# Substitutions in an antibody Fv modelled against human FKBP1B

Target, the peptidyl-prolyl cis-trans isomerase FKBP1B: MGVEIETISPGDGRTFPKKGQTCVVHYTGMLQNGKKFDSSRDRNKPFKFRIGKQEVIKGFEEGAAQMSLGQRAKLTCTPDVAYGATGHPGVIPPNATLIFDVELLNLE

Starting Fv: VH: QVQLVQSGAEVKKPGSSVKVSCKASGGILMLDQIHWVRQAPGQGLEWIGRIVMLLGETNYNQKFKGRATITADKSTSTAYMELSSLRSEDTAVYYCARLVYDRGLSKIYWGQGTLVTVSS VL: QIQLTQSPSSLSASVGDRVTITCSASSSIRYLYWYQQKPGKAPKAWIYYTNILESGVPSRFSGSGSGTDYTLTISSLQPEDFATYYCQQFNDYPFTFGGGTKVEIK

The predicted pose of the binder on its target:
Amino acid sequence: MGVEIETISPGDGRTFPKKGQTCVVHYTGMLQNGKKFDSSRDRNKPFKFRIGKQEVIKGFEEGAAQMSLGQRAKLTCTPDVAYGATGHPGVIPPNATLIFDVELLNLE
Amino acid sequence: QVQLVQSGAEVKKPGSSVKVSCKASGGILMLDQIHWVRQAPGQGLEWIGRIVMLLGETNYNQKFKGRATITADKSTSTAYMELSSLRSEDTAVYYCARLVYDRGLSKIYWGQGTLVTVSS
Amino acid sequence: QIQLTQSPSSLSASVGDRVTITCSASSSIRYLYWYQQKPGKAPKAWIYYTNILESGVPSRFSGSGSGTDYTLTISSLQPEDFATYYCQQFNDYPFTFGGGTKVEIK
């Protein structure tokens, strides 16, 4: 289990993402030392991705799938569910644990 | 299928500027980057710089810093590279390349290239 | 900045030959990408992370290496393998390319 989930604000507790749905989220991504590497909030535009289509790293997808509509949570993604030993060129270093503050705004 | 479509060929005079566009189909994903690479006739590949599309963060090869400007329009999923103070040695095919995390790999996809000819 | 030196700059070989192309980095890097480019065409991703083949790349291609020394090998050269092969590093900015290796049939 490579993703840990800590609730910041509860969701409805009943409406969860299903494979193929589009998740509409706000997120802030940070390295373990707290350095921000990305934020949809800084862009003032929610981020959309389809659950189950591997459009985001495994930990983000698995964590989002466990969130209910309206929930805000902290996702801690170890490297095996993030960018692994290689990282992502120019942005994510090798073997990085990533922390995401994610809010599930809508499902479409 | 083709994920990147670049603007058409251009002929420019020395001292002018050129702005090449690169439209990414399929939407912009987290930490997607557009890299710009050029290839002069009969020559190899030369990295110009890149932008992280959603952040707007750029890095440039120092050789081009001061002349190259890379920007993005997130609403159209389009990146732009503008090269100013053109010289004949800037004649090249200019490629954009998308670096995207896709199924466990940071994969790279190339645009078709844009020929920029600088001649008096 | 990290310099990549490809060797040889060109080679001529027969169909069926084993071909080895090297890419040497001026300082240690974690991995290398390889591209194939045919005349008049954009480069195509060929090998990721030193040794992972792009989808559709024939199994006669392989990549290896670590530290400063990397290779691309074609175990049995085919007519469609005529191209220029480039390496690229993503260890430090600028993300430099090697000078290319042109592969021609005798």

The site included a hydrophobic pocket lined by Y27, F37, F47, V56, I57, F60 and F100, with charged D38, R43 and E55 nearby. Beside it, a loop running from Y83 to P94 presented T86, H88 and P89.

Binder residues are marked HC (heavy chain) or LC (light chain), and unmarked residues belong to the target. Numbering is sequential along each chain and follows no antibody scheme. All structures and outcomes came from computation, and none was measured. Each variant was built on and compared with the incumbent, the best design up to that point.

## HC V100H/Y101I

In CDR-H3, HC V100 grazed H88, while HC Y101 lay against I57 and Y83. The prediction for this pair read as a loss in affinity, and the starting design stayed.

HC H100 remained marginal, and HC I101 met Y83 and H88 but not I57. The tyrosine's reach may have been missed, though neither substitution was tested alone.

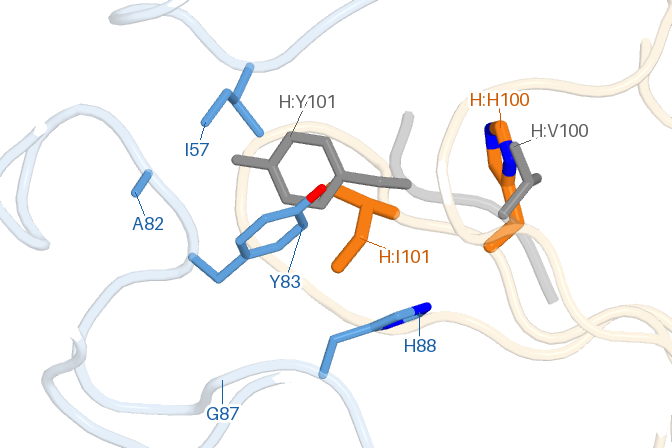
HC Y101I and HC V100H near I57, Y83 and H88, with old side chains gray, new ones orange and target residues blue. Dashes in these pictures mark polar contacts in a single prediction; the text counts only contacts that most of the models share.

## HC Q33V/Y101W and LC Y49H

HC Q33 hydrogen-bonded to the P89 backbone, HC Y101 touched I57 and Y83, and LC Y49 rested on T86. Computationally, the variant bound comparably to the incumbent, which was retained.

HC V33 lost the hydrogen bond, HC W101 kept the tyrosine's partners, and LC H49 touched T86 and P89. Another aromatic ring seemed tolerable at HC 101, although gains and losses could have cancelled.

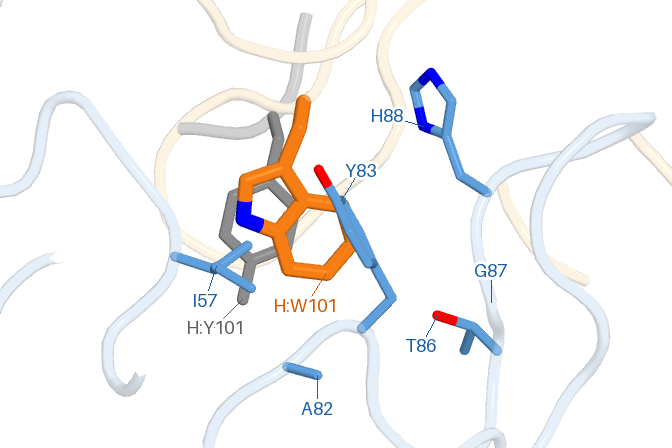
HC Y101W beside I57, Y83 and H88.

## HC M30V/L55I/L99M

HC M30 reached from CDR-H1 to Y27, F47, F60 and F100, while HC L55 touched D38 and HC L99 touched P89. Together, the substitutions probably weakened the modelled interaction, and they were dropped.

HC V30 retained only F47, whereas HC I55 kept D38 and HC M99 added H88. The likeliest cost was that valine was too short to fill the pocket.

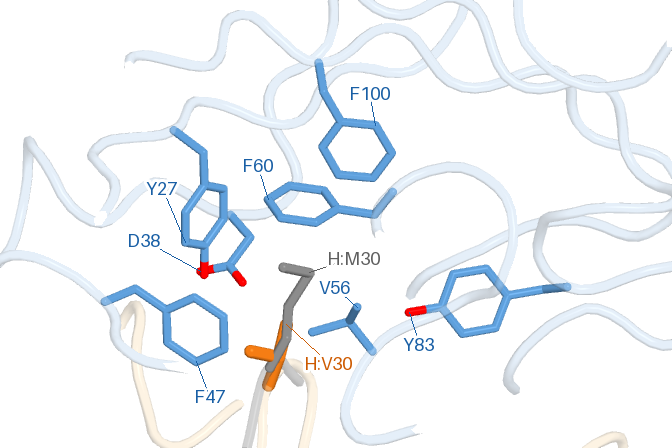
HC M30V among Y27, F47, F60 and F100.

## HC L54D

HC L54, in CDR-H2, leaned against R43. With aspartate there, predicted recognition of the target was about equal to the incumbent's, and leucine stayed.

HC D54 formed a salt bridge with R43 and a hydrogen bond to the S39 backbone, but sat close to D38. Repulsion between the acids may have offset the new bonds.

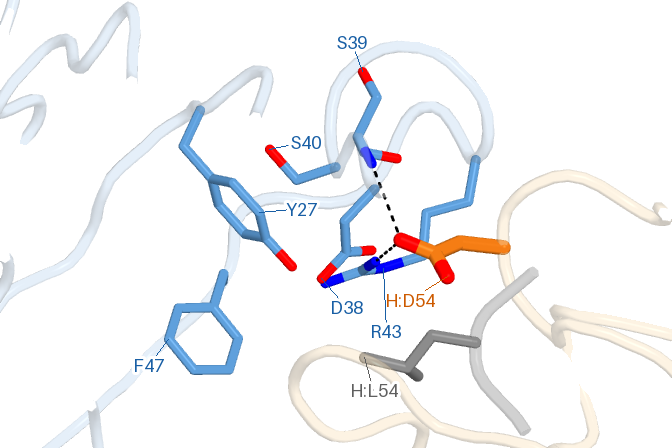
HC L54D near D38, S39 and R43.

## LC Y31F

LC Y31, in CDR-L1, lay against T86. In this variant, the computed interaction was essentially preserved, and the incumbent stood.

LC F31 touched P89 instead, while LC Y49 gained hydrogen bonds to the T86 and G87 backbone. The hydroxyl appeared dispensable in this background.

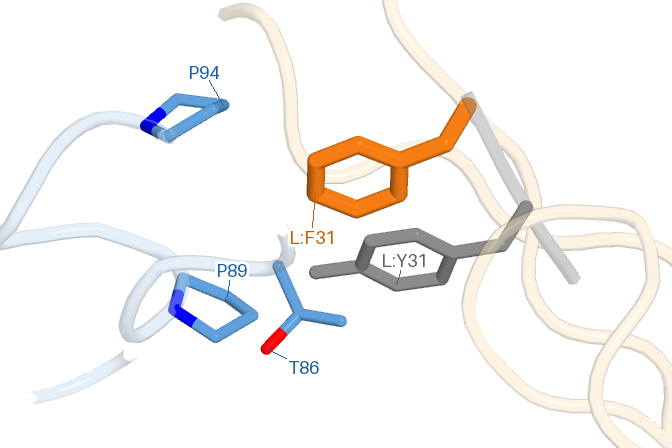
LC Y31F beside T86, P89 and P94.

## HC L29K/L55I and LC F90L

HC L29 contacted E55, HC L55 contacted D38, and LC F90, in CDR-L3, contacted P89. The resulting Fv was predicted to be a tighter binder and became the incumbent.

HC I55 and LC L90 kept the same partners, and HC K29 only brushed Q54 and E55. A lysine near acidic E55 might have helped electrostatically, but the contacts did not explain the gain.

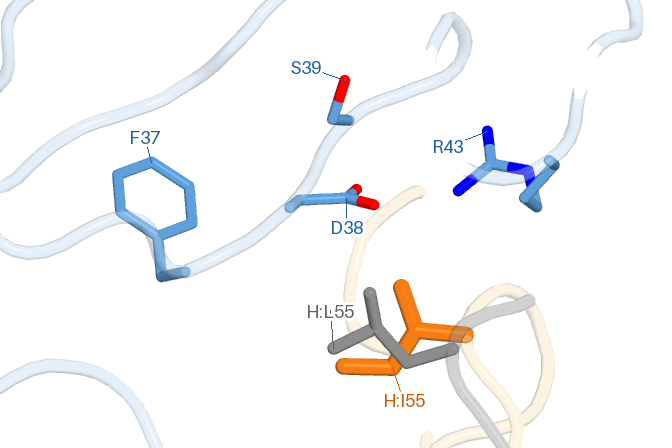
HC L55I near F37, D38 and R43.

## HC L31E/S106Q and LC Y31R

HC L31 nestled among F37, D38, Y83, V91 and I92, its backbone bonded to H88. HC S106 hydrogen-bonded to H88 and touched P89, and LC Y31 met T86, P89 and P94. The prediction here was a large loss in affinity, and the variant was discarded.

The complex could not be modelled reliably, so the new contacts were unknown. Burying a charge in the hydrophobic surroundings of HC 31 was a plausible cause, inseparable from the other substitutions.

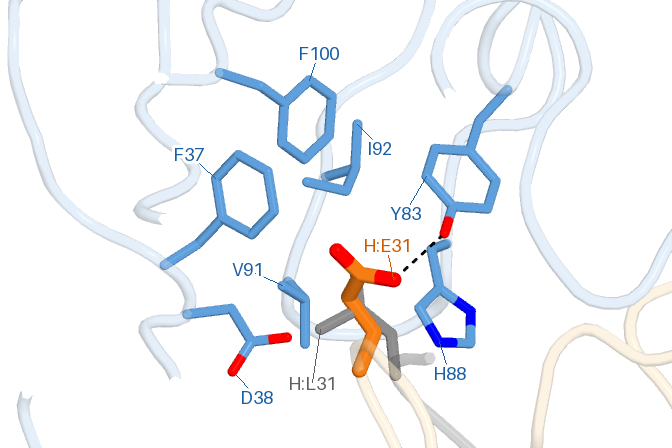
HC L31E with F37, D38, Y83, V91 and I92.

## HC V100T and LC I29V

HC V100 only skimmed H88, and LC I29 had no consistent contact with the target. In the computation, this variant bound more favorably than the incumbent and replaced it.

HC T100 and LC V29 were just as peripheral, leaving the gain unexplained by contacts. An effect on loop conformation was possible.

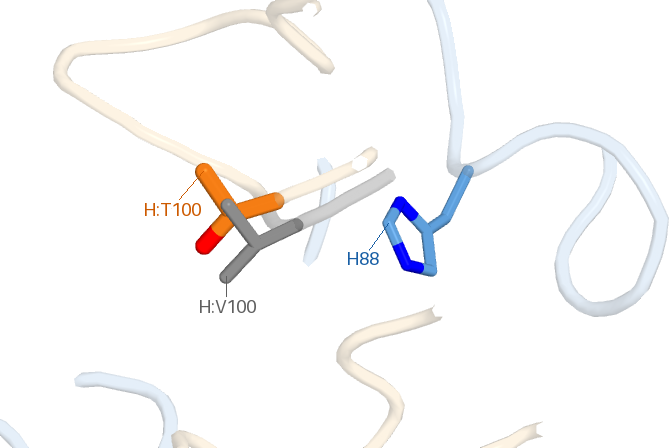
HC V100T next to H88.

## LC R30S

LC R30 rested against P94. Serine left the predicted interaction about where it was and was not carried forward.

LC S30 made no lasting contact, while HC K29 gained a hydrogen bond to the Q54 backbone. The arginine's contact therefore seemed minor or easily compensated.

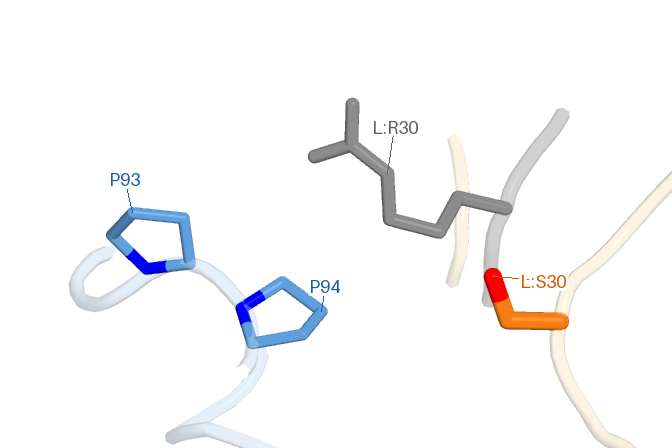
LC R30S near P93 and P94.

## LC Y31F in the updated background

LC Y31 now hydrogen-bonded to the T86 backbone besides touching T86 and P89. With phenylalanine, modelled recognition was probably poorer than the incumbent's, so tyrosine stayed.

LC F31 touched only T86, without the bond, and HC S106 lost its contacts with G87 and P89. The hydroxyl may have mattered once it had a partner, which would reconcile this with the earlier neutral result.

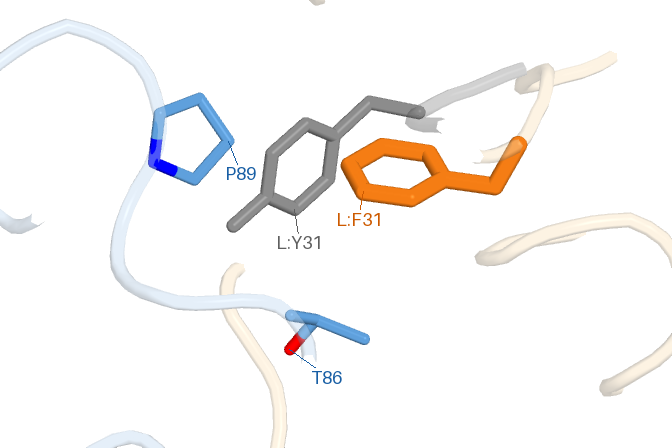
LC Y31F near T86 and P89, with the old binder overlaid on the new pose.

## HC Y101T and LC Y31F

HC Y101 lay against Y83, and LC Y31 held T86 and P89 as before. In this variant, the predicted interaction was weakened, and the incumbent remained.

HC T101 scarcely reached Y83 and H88. LC F31 touched T86, P89 and P94 but lacked the hydrogen bond. Losing the HC ring and the LC hydroxyl could both have contributed.

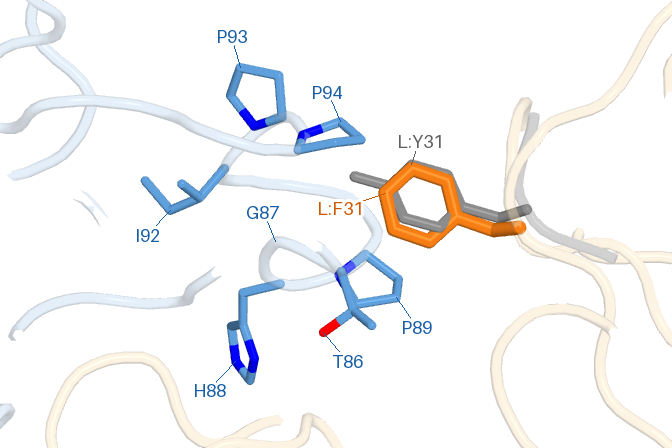
LC Y31F alongside T86, P89 and P94.

## HC S106I

HC S106, in CDR-H3, hydrogen-bonded to H88 and the G87 backbone and touched P89. Evaluated alone, this substitution gave a binder expected to be tighter, and it became the incumbent.

HC I106 gave up those bonds and fitted against Y83, H88 and P89, while HC Q33 picked up a hydrogen bond to H88. The branched side chain likely covered these rings better, with the glutamine satisfying the histidine.

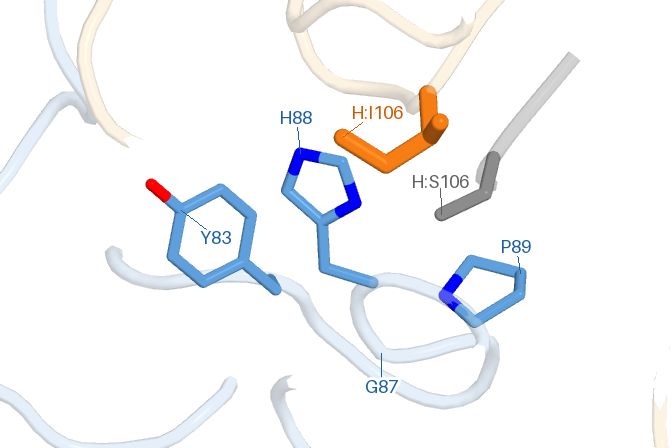
HC S106I beside Y83, G87, H88 and P89.

## HC K29R/L99S/I106M

HC K29 grazed E55, HC L99 touched P89, and HC I106 covered Y83, H88 and P89. This combination read as a large drop in predicted affinity and was rejected.

HC R29 bonded to the Q54 and E55 backbone, but HC S99 fell out of contact, HC M106 kept only H88, and HC Q33 lost H88. Thinner coverage of this target loop probably outweighed the new bonds.

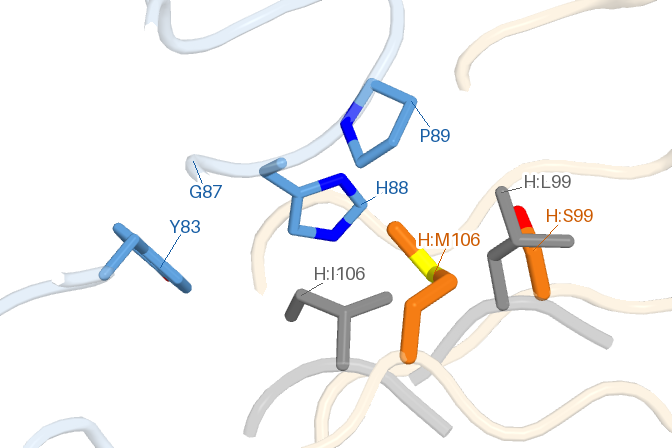
HC I106M and HC L99S near Y83, H88 and P89.

## HC M30F and LC Y49N/Y93E

HC M30 sat among Y27, F47, F60 and F100, LC Y49 touched T86, and LC Y93 brushed G90. Computationally, the variant bound less favorably than the incumbent and was set aside.

HC F30 exchanged F47 and F60 for F37 and D38, and HC L31 lost F37. LC N49 hydrogen-bonded to T86, while LC E93 stayed marginal. A rigid ring may have suited the pocket less than flexible methionine, though the LC substitutions could have shared responsibility.

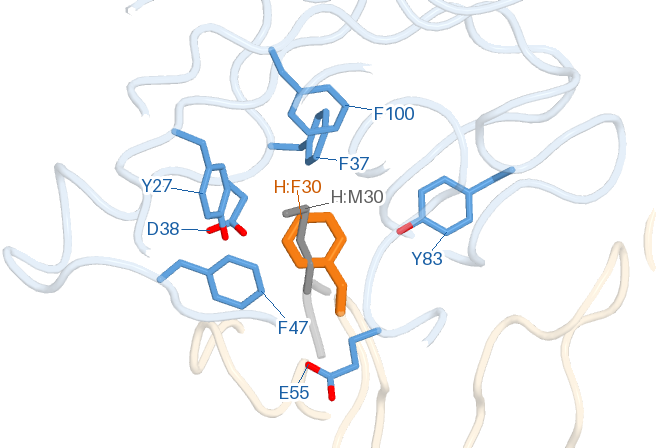
HC M30F among Y27, F37, F47 and F100.

## HC L31V/I55D/Y101A

HC L31 contacted F37, D38, Y83, H88, V91 and I92. HC I55 touched D38, and HC Y101 spanned V56, I57 and Y83. These substitutions weakened the computed interaction and were not kept.

HC V31 lost D38, Y83 and I92, HC A101 retained only Y83, and HC D55 put a negative charge beside D38. Reduced packing and repulsion were both plausible costs.

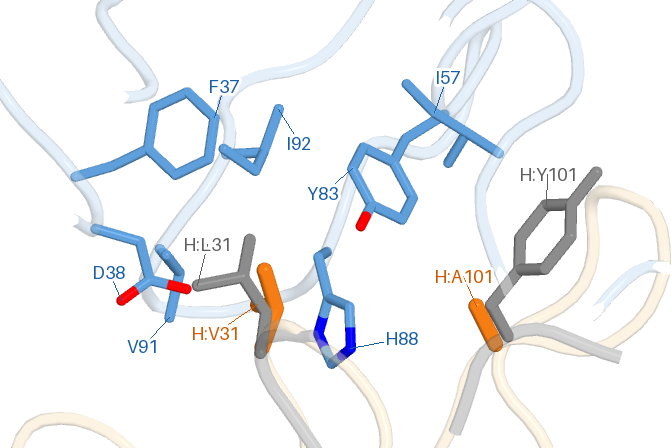
HC L31V and HC Y101A with F37, I57, Y83 and I92.

## HC M30W/Q33S/L54E

HC M30 occupied the aromatic pocket, HC Q33 bonded to H88 and the P89 backbone, and HC L54 touched R43. Predicted recognition was far poorer in this variant, and the incumbent held.

HC W30 made extensive contacts, including hydrogen bonds to Y27 and D38, and HC E54 formed a salt bridge with R43. However, HC S33 lost the glutamine's bonds, HC L31 lost its packing against H88, and HC Y101 lost V56 and I57. The bulky indole may have displaced its neighbors, compounding the loss at HC 33.

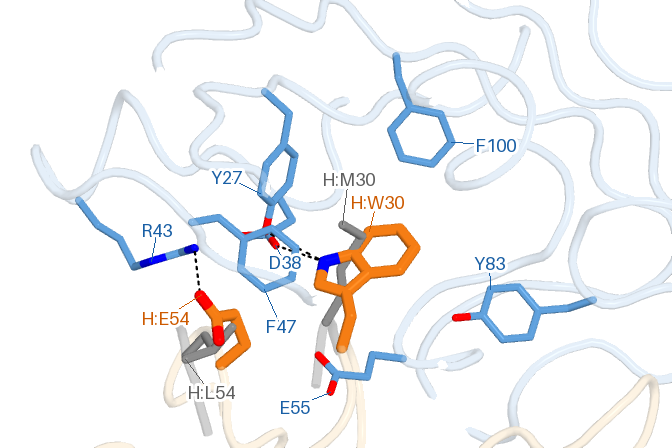
HC M30W and HC L54E near Y27, D38, R43 and F47.

## The resulting design and what the target favored

The best design carried HC L29K/L55I/V100T/S106I and LC I29V/F90L. It was predicted to bind far better than the start, with a confidently modelled interface.

Final Fv: VH: QVQLVQSGAEVKKPGSSVKVSCKASGGIKMLDQIHWVRQAPGQGLEWIGRIVMLIGETNYNQKFKGRATITADKSTSTAYMELSSLRSEDTAVYYCARLTYDRGLIKIYWGQGTLVTVSS VL: QIQLTQSPSSLSASVGDRVTITCSASSSVRYLYWYQQKPGKAPKAWIYYTNILESGVPSRFSGSGSGTDYTLTISSLQPEDFATYYCQQLNDYPFTFGGGTKVEIK

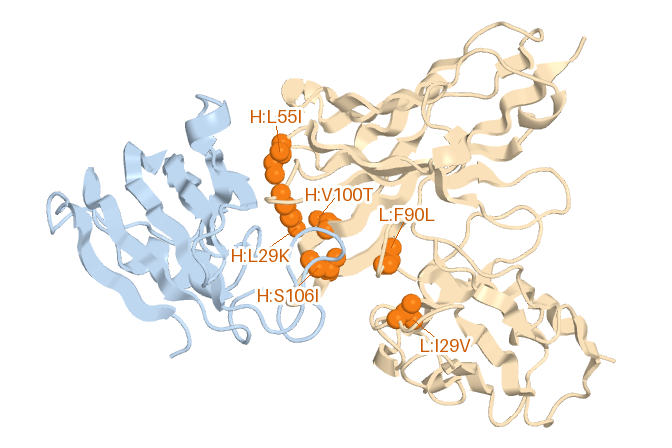
The final complex, with the target pale blue, the binder pale orange and side chains differing from the start as orange spheres.

The predictions favored hydrophobic side chains of fitting shape: methionine at HC 30 in the aromatic pocket, leucine at HC 31 among F37, Y83 and I92, and an aromatic residue at HC 101 against I57 and Y83. Around H88 and P89 they favored isoleucine at HC 106, the only gain traced to a single substitution, alongside leucine at HC 99 and a hydrogen-bonding glutamine at HC 33. Tyrosine was the safer choice at LC 31, while HC 54 and LC 30 tolerated change.

The predictions argued against shrinking HC 30, 31, 99 or 101, placing bulky rings at HC 30, and putting acids at HC 31 or 55 near D38, although these warnings all came from combined substitutions. Added hydrogen bonds and salt bridges did not by themselves ensure better predicted binding.